The target is a ketosteroid isomerase-like protein from Actinomycetes, or possibly one domain of it. Its site spans a loop from Val39 to Thr48, a helix bearing Tyr60, Met64 and His67, and strands that include Glu78, Leu90 and Phe104 to Ala109.

Target sequence: MATDTQTSRTVAGEFLERLGRQDPGGIQEPFAEEIDWHVPGSDALAWTGRRTRREEVAPYFTTMWPHFAHGRSEVVLERVIVDGGDVMLLAVFTHTVVATGKEFTTPAAMHLVVEDGRIACTRTR

The starting design is a 91-residue minibinder that meets this site mainly through its second helix.

Starting sequence: MTPNERFEKKLEEAEELLDKMAKEIPDKNSPILIEAQITYQGGRSYYFALKELGNSEDLNRDEVQSLYEKLRGYYEYLYDWFEENYPEAFQ

Computed backbone of the complex, before any changes:
Amino acid sequence: MATDTQTSRTVAGEFLERLGRQDPGGIQEPFAEEIDWHVPGSDALAWTGRRTRREEVAPYFTTMWPHFAHGRSEVVLERVIVDGGDVMLLAVFTHTVVATGKEFTTPAAMHLVVEDGRIACTRTR
Amino acid sequence: MTPNERFEKKLEEAEELLDKMAKEIPDKNSPILIEAQITYQGGRSYYFALKELGNSEDLNRDEVQSLYEKLRGYYEYLYDWFEENYPEAFQ
Repeated sequence: MATDTQTSRTVAGEFLERLGRQDPGGIQEPFAEEIDWHVPGSDALAWTGRRTRREEVAPYFTTMWPHFAHGRSEVVLERVIVDGGDVMLLAVFTHTVVATGKEFTTPAAMHLVVEDGRIACTRTR
Repeated sequence: MTPNERFEKKLEEAEELLDKMAKEIPDKNSPILIEAQITYQGGRSYYFALKELGNSEDLNRDEVQSLYEKLRGYYEYLYDWFEENYPEAFQ
């Protein structure tokens, strides 16, 4: 059953609202029990690698966010594109690094695939 | 070489540098390593998102080029910083 655009927009909105509150437990609620999420990079960092279960979503954030000042991160959504079950989020994040007190800015994106009213996949290479 | 291929090659080089930094920096919670990782994963995801959206060559070439310049700037900044602060990690 193909997911309609309105369902995907609603699910993406729930994800974004929870992301904005920086609530790891809440963030994983919109995810399916089985997922496919790969964060590329160095395996020396605790949050990289592949995730296949919903309960692995919160640890991505709880290992990464402590490096940044709580409540000081800013996000600018540049584009939110929804087409059926596909959601493409393009944004620019500004973080304040706790250890140095300095800000840095990075672009980021997420491609969410919504199935059965839940996020089943994030597609990044 | 197309702009996309050039950028993907830069992503490969950035990943290699990130692996080298992770190996050479003793503290895995180092701000430099954290920033490098976040910049890499963010820029990579942004690039592939733009590539997937880019069925229109003209529009997406300008956007890909803009992302390329941003990511290259982050990469060069971190590479220069790493070279200044951890010169023993360089050949």

All structures and outcomes here are computed predictions, untested by experiment. Each trial makes two swaps in the working design, the best so far, and is compared with it.

Trial 1 puts glutamine in place of Glu15, which grazes the target's Gly41 from the first helix, and phenylalanine in place of Ile38, which lies against the target's Trp47, Met64, Phe68 and Phe104. Predicted binding is about unchanged, and neither swap is kept. Gln15 hydrogen-bonds to the Gly41 backbone, while Phe38 gives up Trp47 and reaches the target's His95 and Thr106. This pocket seems to accept a larger side chain without rewarding it.

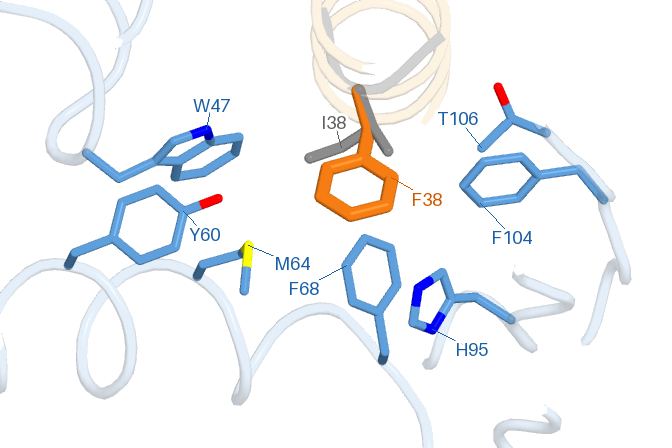
Phenylalanine in place of Ile38 near the target's Trp47, Met64, Phe68 and Phe104, with the old side chain gray, the new one orange and target residues blue. In every panel, a dashed line is a polar contact in that particular model; the text goes by what most predictions agree on, which may be fewer bonds.

Trial 2 tries leucine in place of Ile38 and glutamate in place of Gln37, a second-helix residue that hydrogen-bonds to the target's backbone at Pro40 and Ser42. The pair is predicted to be tolerated, without gain, and is set aside. Leu38 keeps isoleucine's partners. Glu37, lacking an amide donor, loses those bonds but still rests on the target's Leu45, Trp47 and Thr48. A new bond from the binder's Asp19 to Ser42 may compensate.

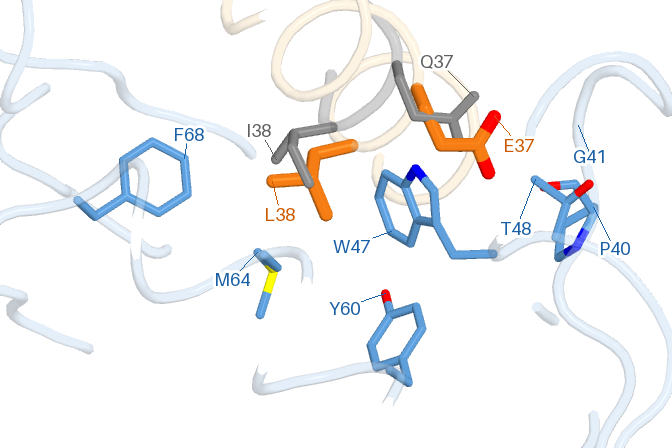
Glutamate in place of Gln37 and leucine in place of Ile38, near the target's Pro40, Trp47 and Met64.

Trial 3 places valine in place of Ile34, which touches the target's Trp47, His67 and Phe68, and phenylalanine in place of Tyr74, which meets the target's Pro107 from the third helix. The swaps are predicted to improve binding, and both enter the working design. Val34 holds the same partners with a smaller side chain, Phe74 makes no lasting contact, and the binder's Ala49 gains the target's Leu90. The helix may seat better, but neither swap can be credited alone.

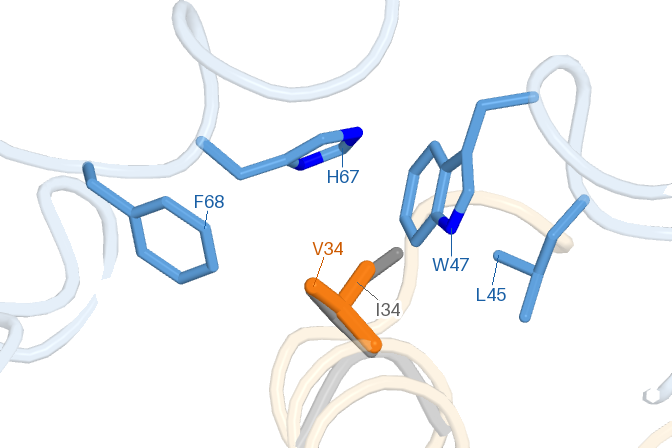
Valine in place of Ile34, beside the target's Trp47, His67 and Phe68.

In trial 4, isoleucine goes in place of Glu52, which rests on the target's Met88, and glutamine in place of Glu63, which forms a salt bridge from the third helix to the target's Arg79. The variant ranks far worse. It has no reliably modelled position on the target, so new contacts cannot be read. Removing two negative charges, one of them paired with arginine, is a possible cause.

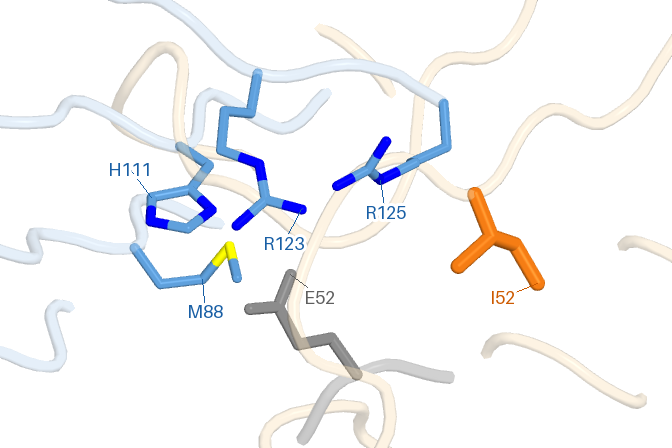
Isoleucine in place of Glu52, laid onto the earlier design's pose near the target's Met88, Arg123 and Arg125.

Trial 5 combines glutamate in place of Gln37 with serine in place of Arg44, a second-helix residue that lies on the target's Pro40 and hydrogen-bonds to the backbone of the target's Arg125. Predicted binding is greatly reduced. Glu37 again loses its backbone bonds, and the short Ser44 only brushes the target's Thr124. Since Glu37 was tolerated in trial 2, suspicion falls on the loss of arginine's reach.

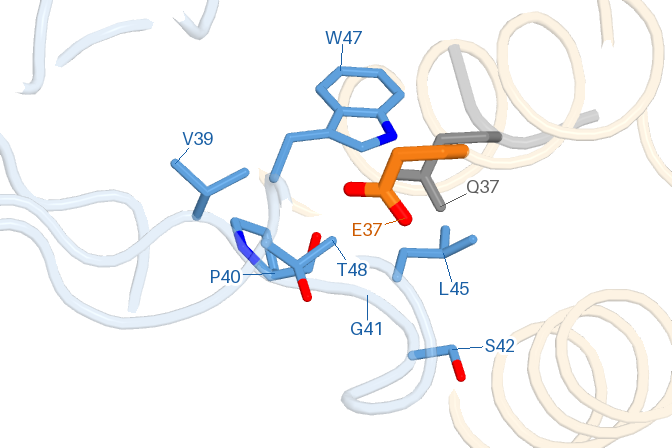
Glutamate in place of Gln37, beside the target's Pro40, Ser42, Leu45 and Trp47.

Trial 6 brings tyrosine in place of Ser45, which hydrogen-bonds to the target's backbone at Ala109, and glutamate in place of Ala49, which touches the target's Met88 and Leu90. The variant ranks about level, so the working design stands. Tyr45 bonds instead to the backbone of the target's His38, and Glu49 extends to Ala109 and the target's His111. There appears to be room here, though filling it brings no net benefit.

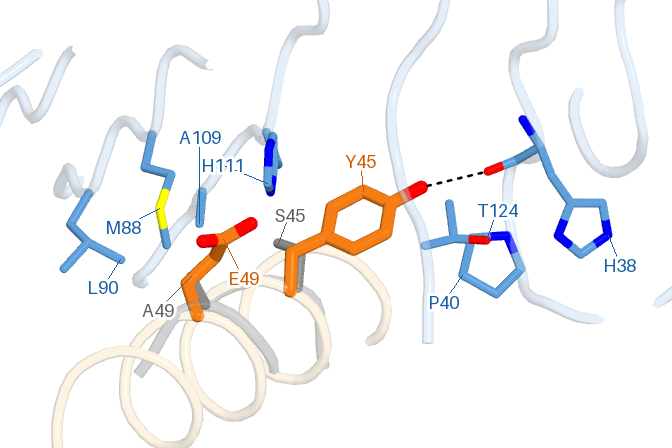
Tyrosine in place of Ser45 and glutamate in place of Ala49, near the target's His38, Met88, Ala109 and His111.

Trial 7 has asparagine in place of Ala22, which skims the target's Ser42 and Ala44 from the first helix, and methionine in place of Pro31, which meets the target's Ala99 and Thr100. Together they are predicted to impair binding. Asn22 settles against Ala44, while Met31 keeps only Ala99. Proline's rigid ring may suit the start of the second helix better than a flexible chain.

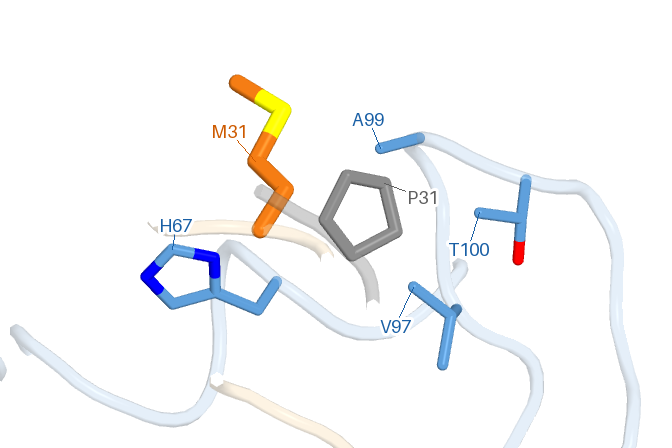
Methionine in place of Pro31, near the target's Ala99 and Thr100.

Trial 8 sets alanine in place of Gly42, which lies lightly along the target's strand from Thr106 to Ala109, and asparagine in place of Arg44, the partner of the target's Pro40 and Arg125. This design ranks worse. Ala42 presses on Thr106 and Ala108, and Asn44 retains only Pro40. The added methyl may push the helix off the strand, or the missing arginine may be responsible.

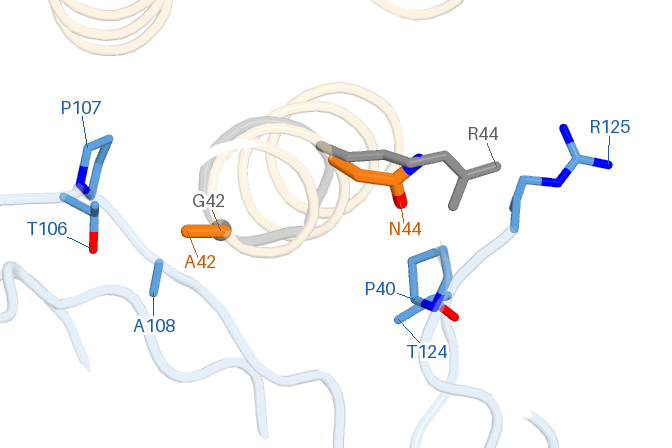
Asparagine in place of Arg44 and alanine in place of Gly42, near the target's Pro40, Thr106, Ala108 and Arg125.

In trial 9, phenylalanine stands in place of Leu33, which touches the target's Leu45, and tyrosine in place of Arg44. The combination is predicted to be damaging. Phe33 keeps the Leu45 contact, while Tyr44 covers the target's Pro40 and Thr124 without bonding to the backbone. Bulk alone seems a poor substitute for arginine.

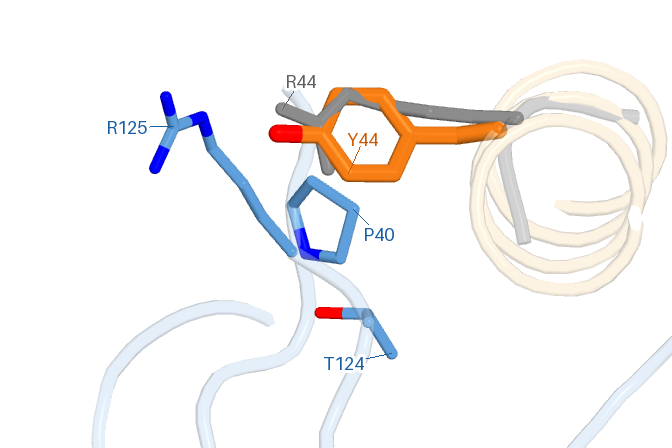
Tyrosine in place of Arg44, near the target's Pro40, Thr124 and Arg125.

Trial 10 pairs tyrosine in place of Arg44 with leucine in place of Tyr46, which hydrogen-bonds to the target's Glu78 and lies over the target's Leu90, Pro107 and Ala108. Predicted binding is reduced. Tyr44 touches just Pro40 on the target, and Leu46 just Pro107. Leucine has neither the broad ring nor the hydroxyl, which may matter, although Tyr44 also featured in the previous setback.

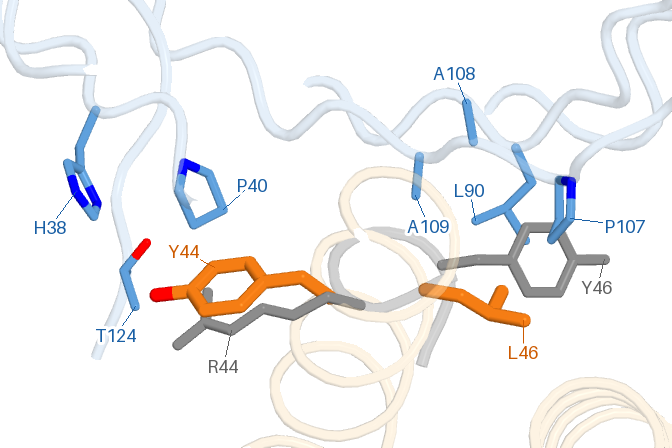
Leucine in place of Tyr46 and tyrosine in place of Arg44, near the target's Pro40, Leu90 and Pro107.

Trial 11 takes leucine in place of Arg44 and phenylalanine in place of Tyr46. The result ranks worse than the working design. Leu44 meets the target's Pro40 and Thr124. Phe46 preserves the ring's packing and adds the target's Ala109, but cannot bond to Glu78. The hydroxyl may be valuable, though its loss is confounded with that of arginine.

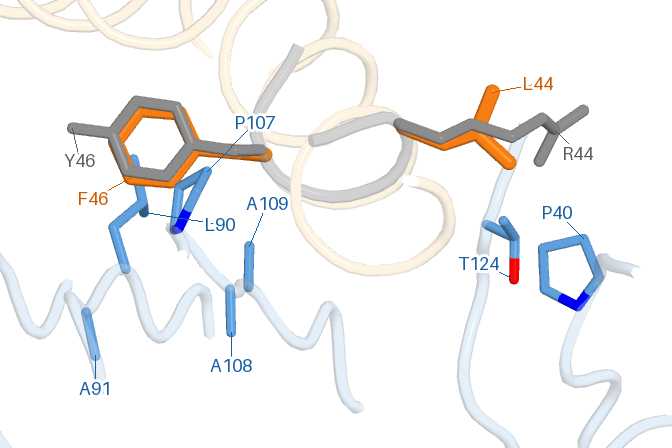
Phenylalanine in place of Tyr46 and leucine in place of Arg44, near the target's Pro40, Leu90, Pro107 and Ala109.

Trial 12 introduces asparagine in place of Ile38, in the target's pocket of Trp47, Met64, Phe68 and Phe104, and isoleucine in place of Leu59, a loop residue with no regular target contact. The pair is predicted to be advantageous, and both swaps join the working design. Asn38 touches only Phe104, and Ile59 stays clear of the target. The binder's Asp19 gains a hydrogen bond to the target's Ser42, but Gln37 and Gln41 on the binder lose theirs to Ser42 and Trp47. These contacts do not explain the improvement.

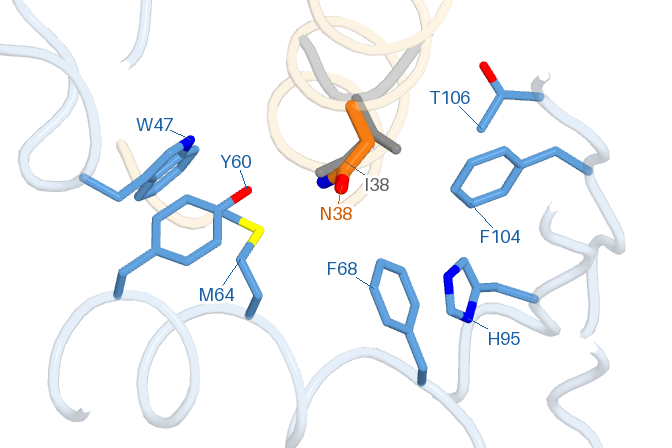
Asparagine in place of Ile38, near the target's Trp47, Met64, Phe68 and Phe104.

Trial 13 puts methionine in place of Glu35, which now forms a salt bridge with the target's Lys102 and touches the target's Phe104, and histidine in place of Arg44, which now contacts only the target's Pro40. The swaps are predicted to impair binding severely. Met35 lies on Phe104 and the target's Val97, and His44 stays on Pro40. The broken salt bridge and the loss of arginine could both contribute.

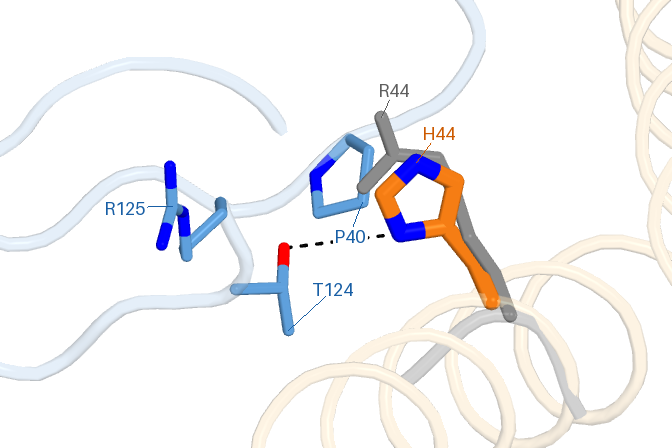
Histidine in place of Arg44, beside the target's Pro40, Thr124 and Arg125.

Trial 14 tries isoleucine in place of Gly42, close to the target's strand, and serine in place of Tyr46, the partner of the target's Glu78. Predicted binding falls sharply. Ile42 meets the target's Thr106 and Ala108. Ser46 bonds to the target's backbone at Ala109 but abandons Glu78, Leu90 and Pro107. Adding bulk at a close approach while removing a broad ring probably unseats the helix.

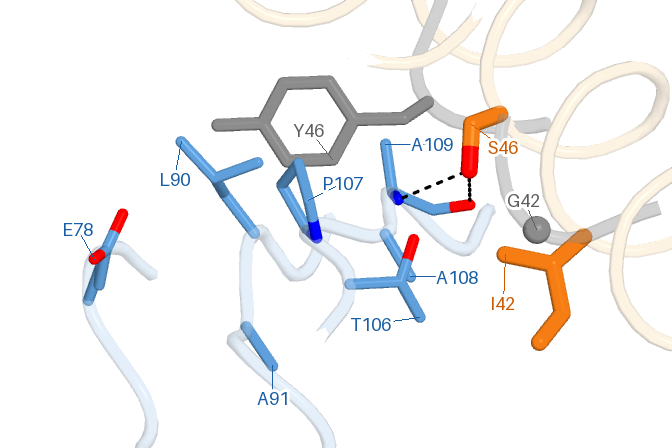
Serine in place of Tyr46 and isoleucine in place of Gly42, near the target's Glu78, Leu90, Thr106 and Ala108.

Trial 15 combines histidine in place of Arg44 with glutamate in place of Asp58, a loop residue that makes no consistent target contact. The variant ranks much worse. His44 keeps the target's Pro40 and bonds to the backbone at Thr124, while Glu58 reaches the target's Asp83. The two acids may repel, and a backbone bond from position 44 is evidently not enough to rescue the design.

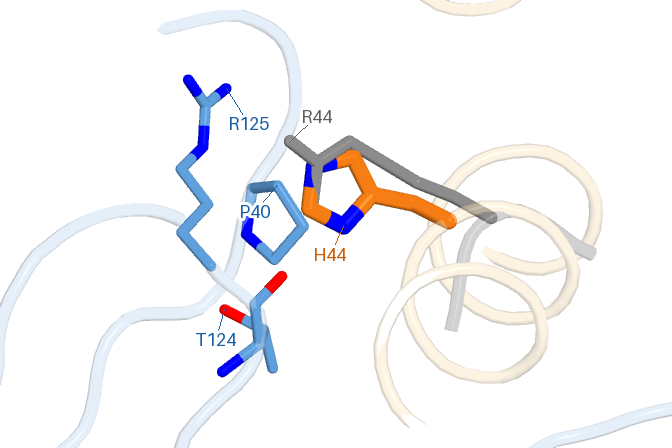
Histidine in place of Arg44, near the target's Pro40 and Thr124.

Trial 16 uses histidine in place of Arg44 alongside arginine in place of Leu67, which rests on the target's Pro107 from the third helix. The pair is predicted to be highly damaging. His44 touches the target's Pro40 and Arg125 and again bonds to Thr124. Arg67 leaves Pro107 for a salt bridge with the target's Glu78, which brings it near the like-charged Arg79. Repulsion and lost nonpolar packing may add to any cost of histidine.

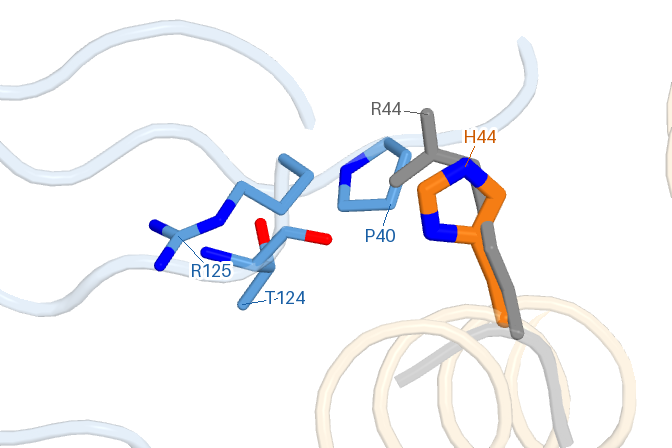
Histidine in place of Arg44, with the target's Pro40, Thr124 and Arg125.

In trial 17, isoleucine goes in place of Thr39, which grazes the target's Phe104 and Thr106, and arginine in place of Leu67. Predicted binding is much reduced. Ile39 lies on Phe104, and Arg67 again pairs with the target's Glu78. The binder's Ala49 and Leu53 lose the target's Leu90, which Arg67 now touches, and the binder's Glu35 loses its salt bridge. Arg44 is intact here, which strengthens the inference that arginine at 67 disturbs the packing.

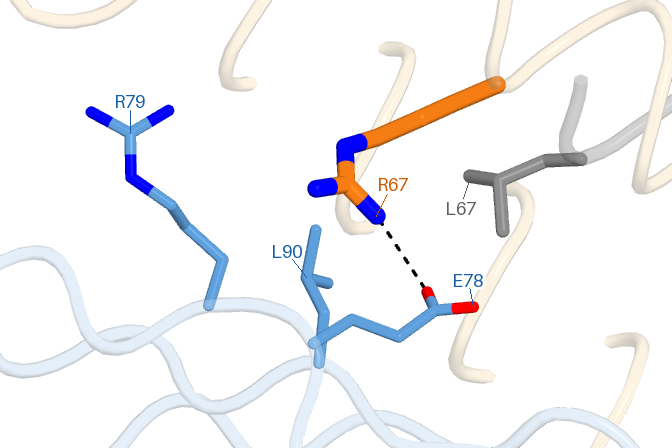
Arginine in place of Leu67, with the old binder laid onto the new pose, near the target's Glu78, Arg79 and Leu90.

The best design overall comes from trial 12 and carries Val34, Asn38, Ile59 and Phe74. It ranks far better than the start, and its interface is predicted with confidence.

Final sequence: MTPNERFEKKLEEAEELLDKMAKEIPDKNSPILVEAQNTYQGGRSYYFALKELGNSEDINRDEVQSLYEKLRGFYEYLYDWFEENYPEAFQ

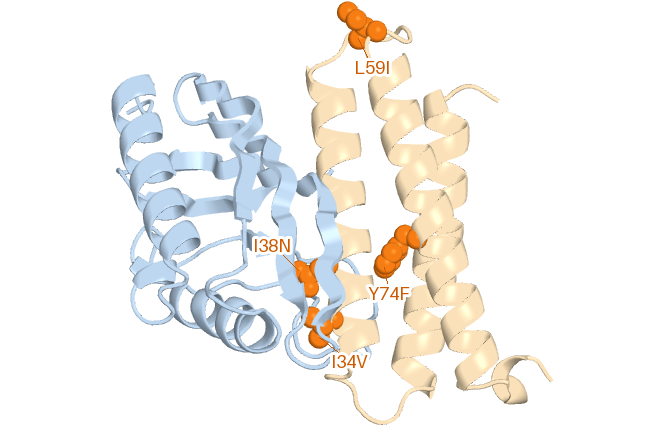
The whole final complex, with the target pale blue, the binder pale orange and side chains that differ from the start as orange spheres.

Against this target, the predictions favor a binder whose second helix carries most of the interface, with the caution that every swap was tested in a pair. The best-supported preferences are arginine at 44, over the target's Pro40, and tyrosine at 46, with its ring on the target's Leu90 and Pro107 and its hydroxyl at Glu78. Every variant replacing either ranks worse, though contacts do not fully explain the preference for arginine. The predictions also favor glycine at 42, proline at 31, a compact nonpolar residue at 34 against the target's Trp47, His67 and Phe68, and leucine at 67 on Pro107. Glutamates at 35 and 63 complement the target's Lys102 and Arg79.

Binder positions 37, 38, 45 and 49 appear permissive, and 38 need not be hydrophobic despite its aromatic surroundings. The predictions argue against bulk at 42, arginine at 67, a longer acid at 58 near the target's Asp83, and removing the acids at 52 and 63 together. An added contact or salt bridge does not in itself mean better predicted binding.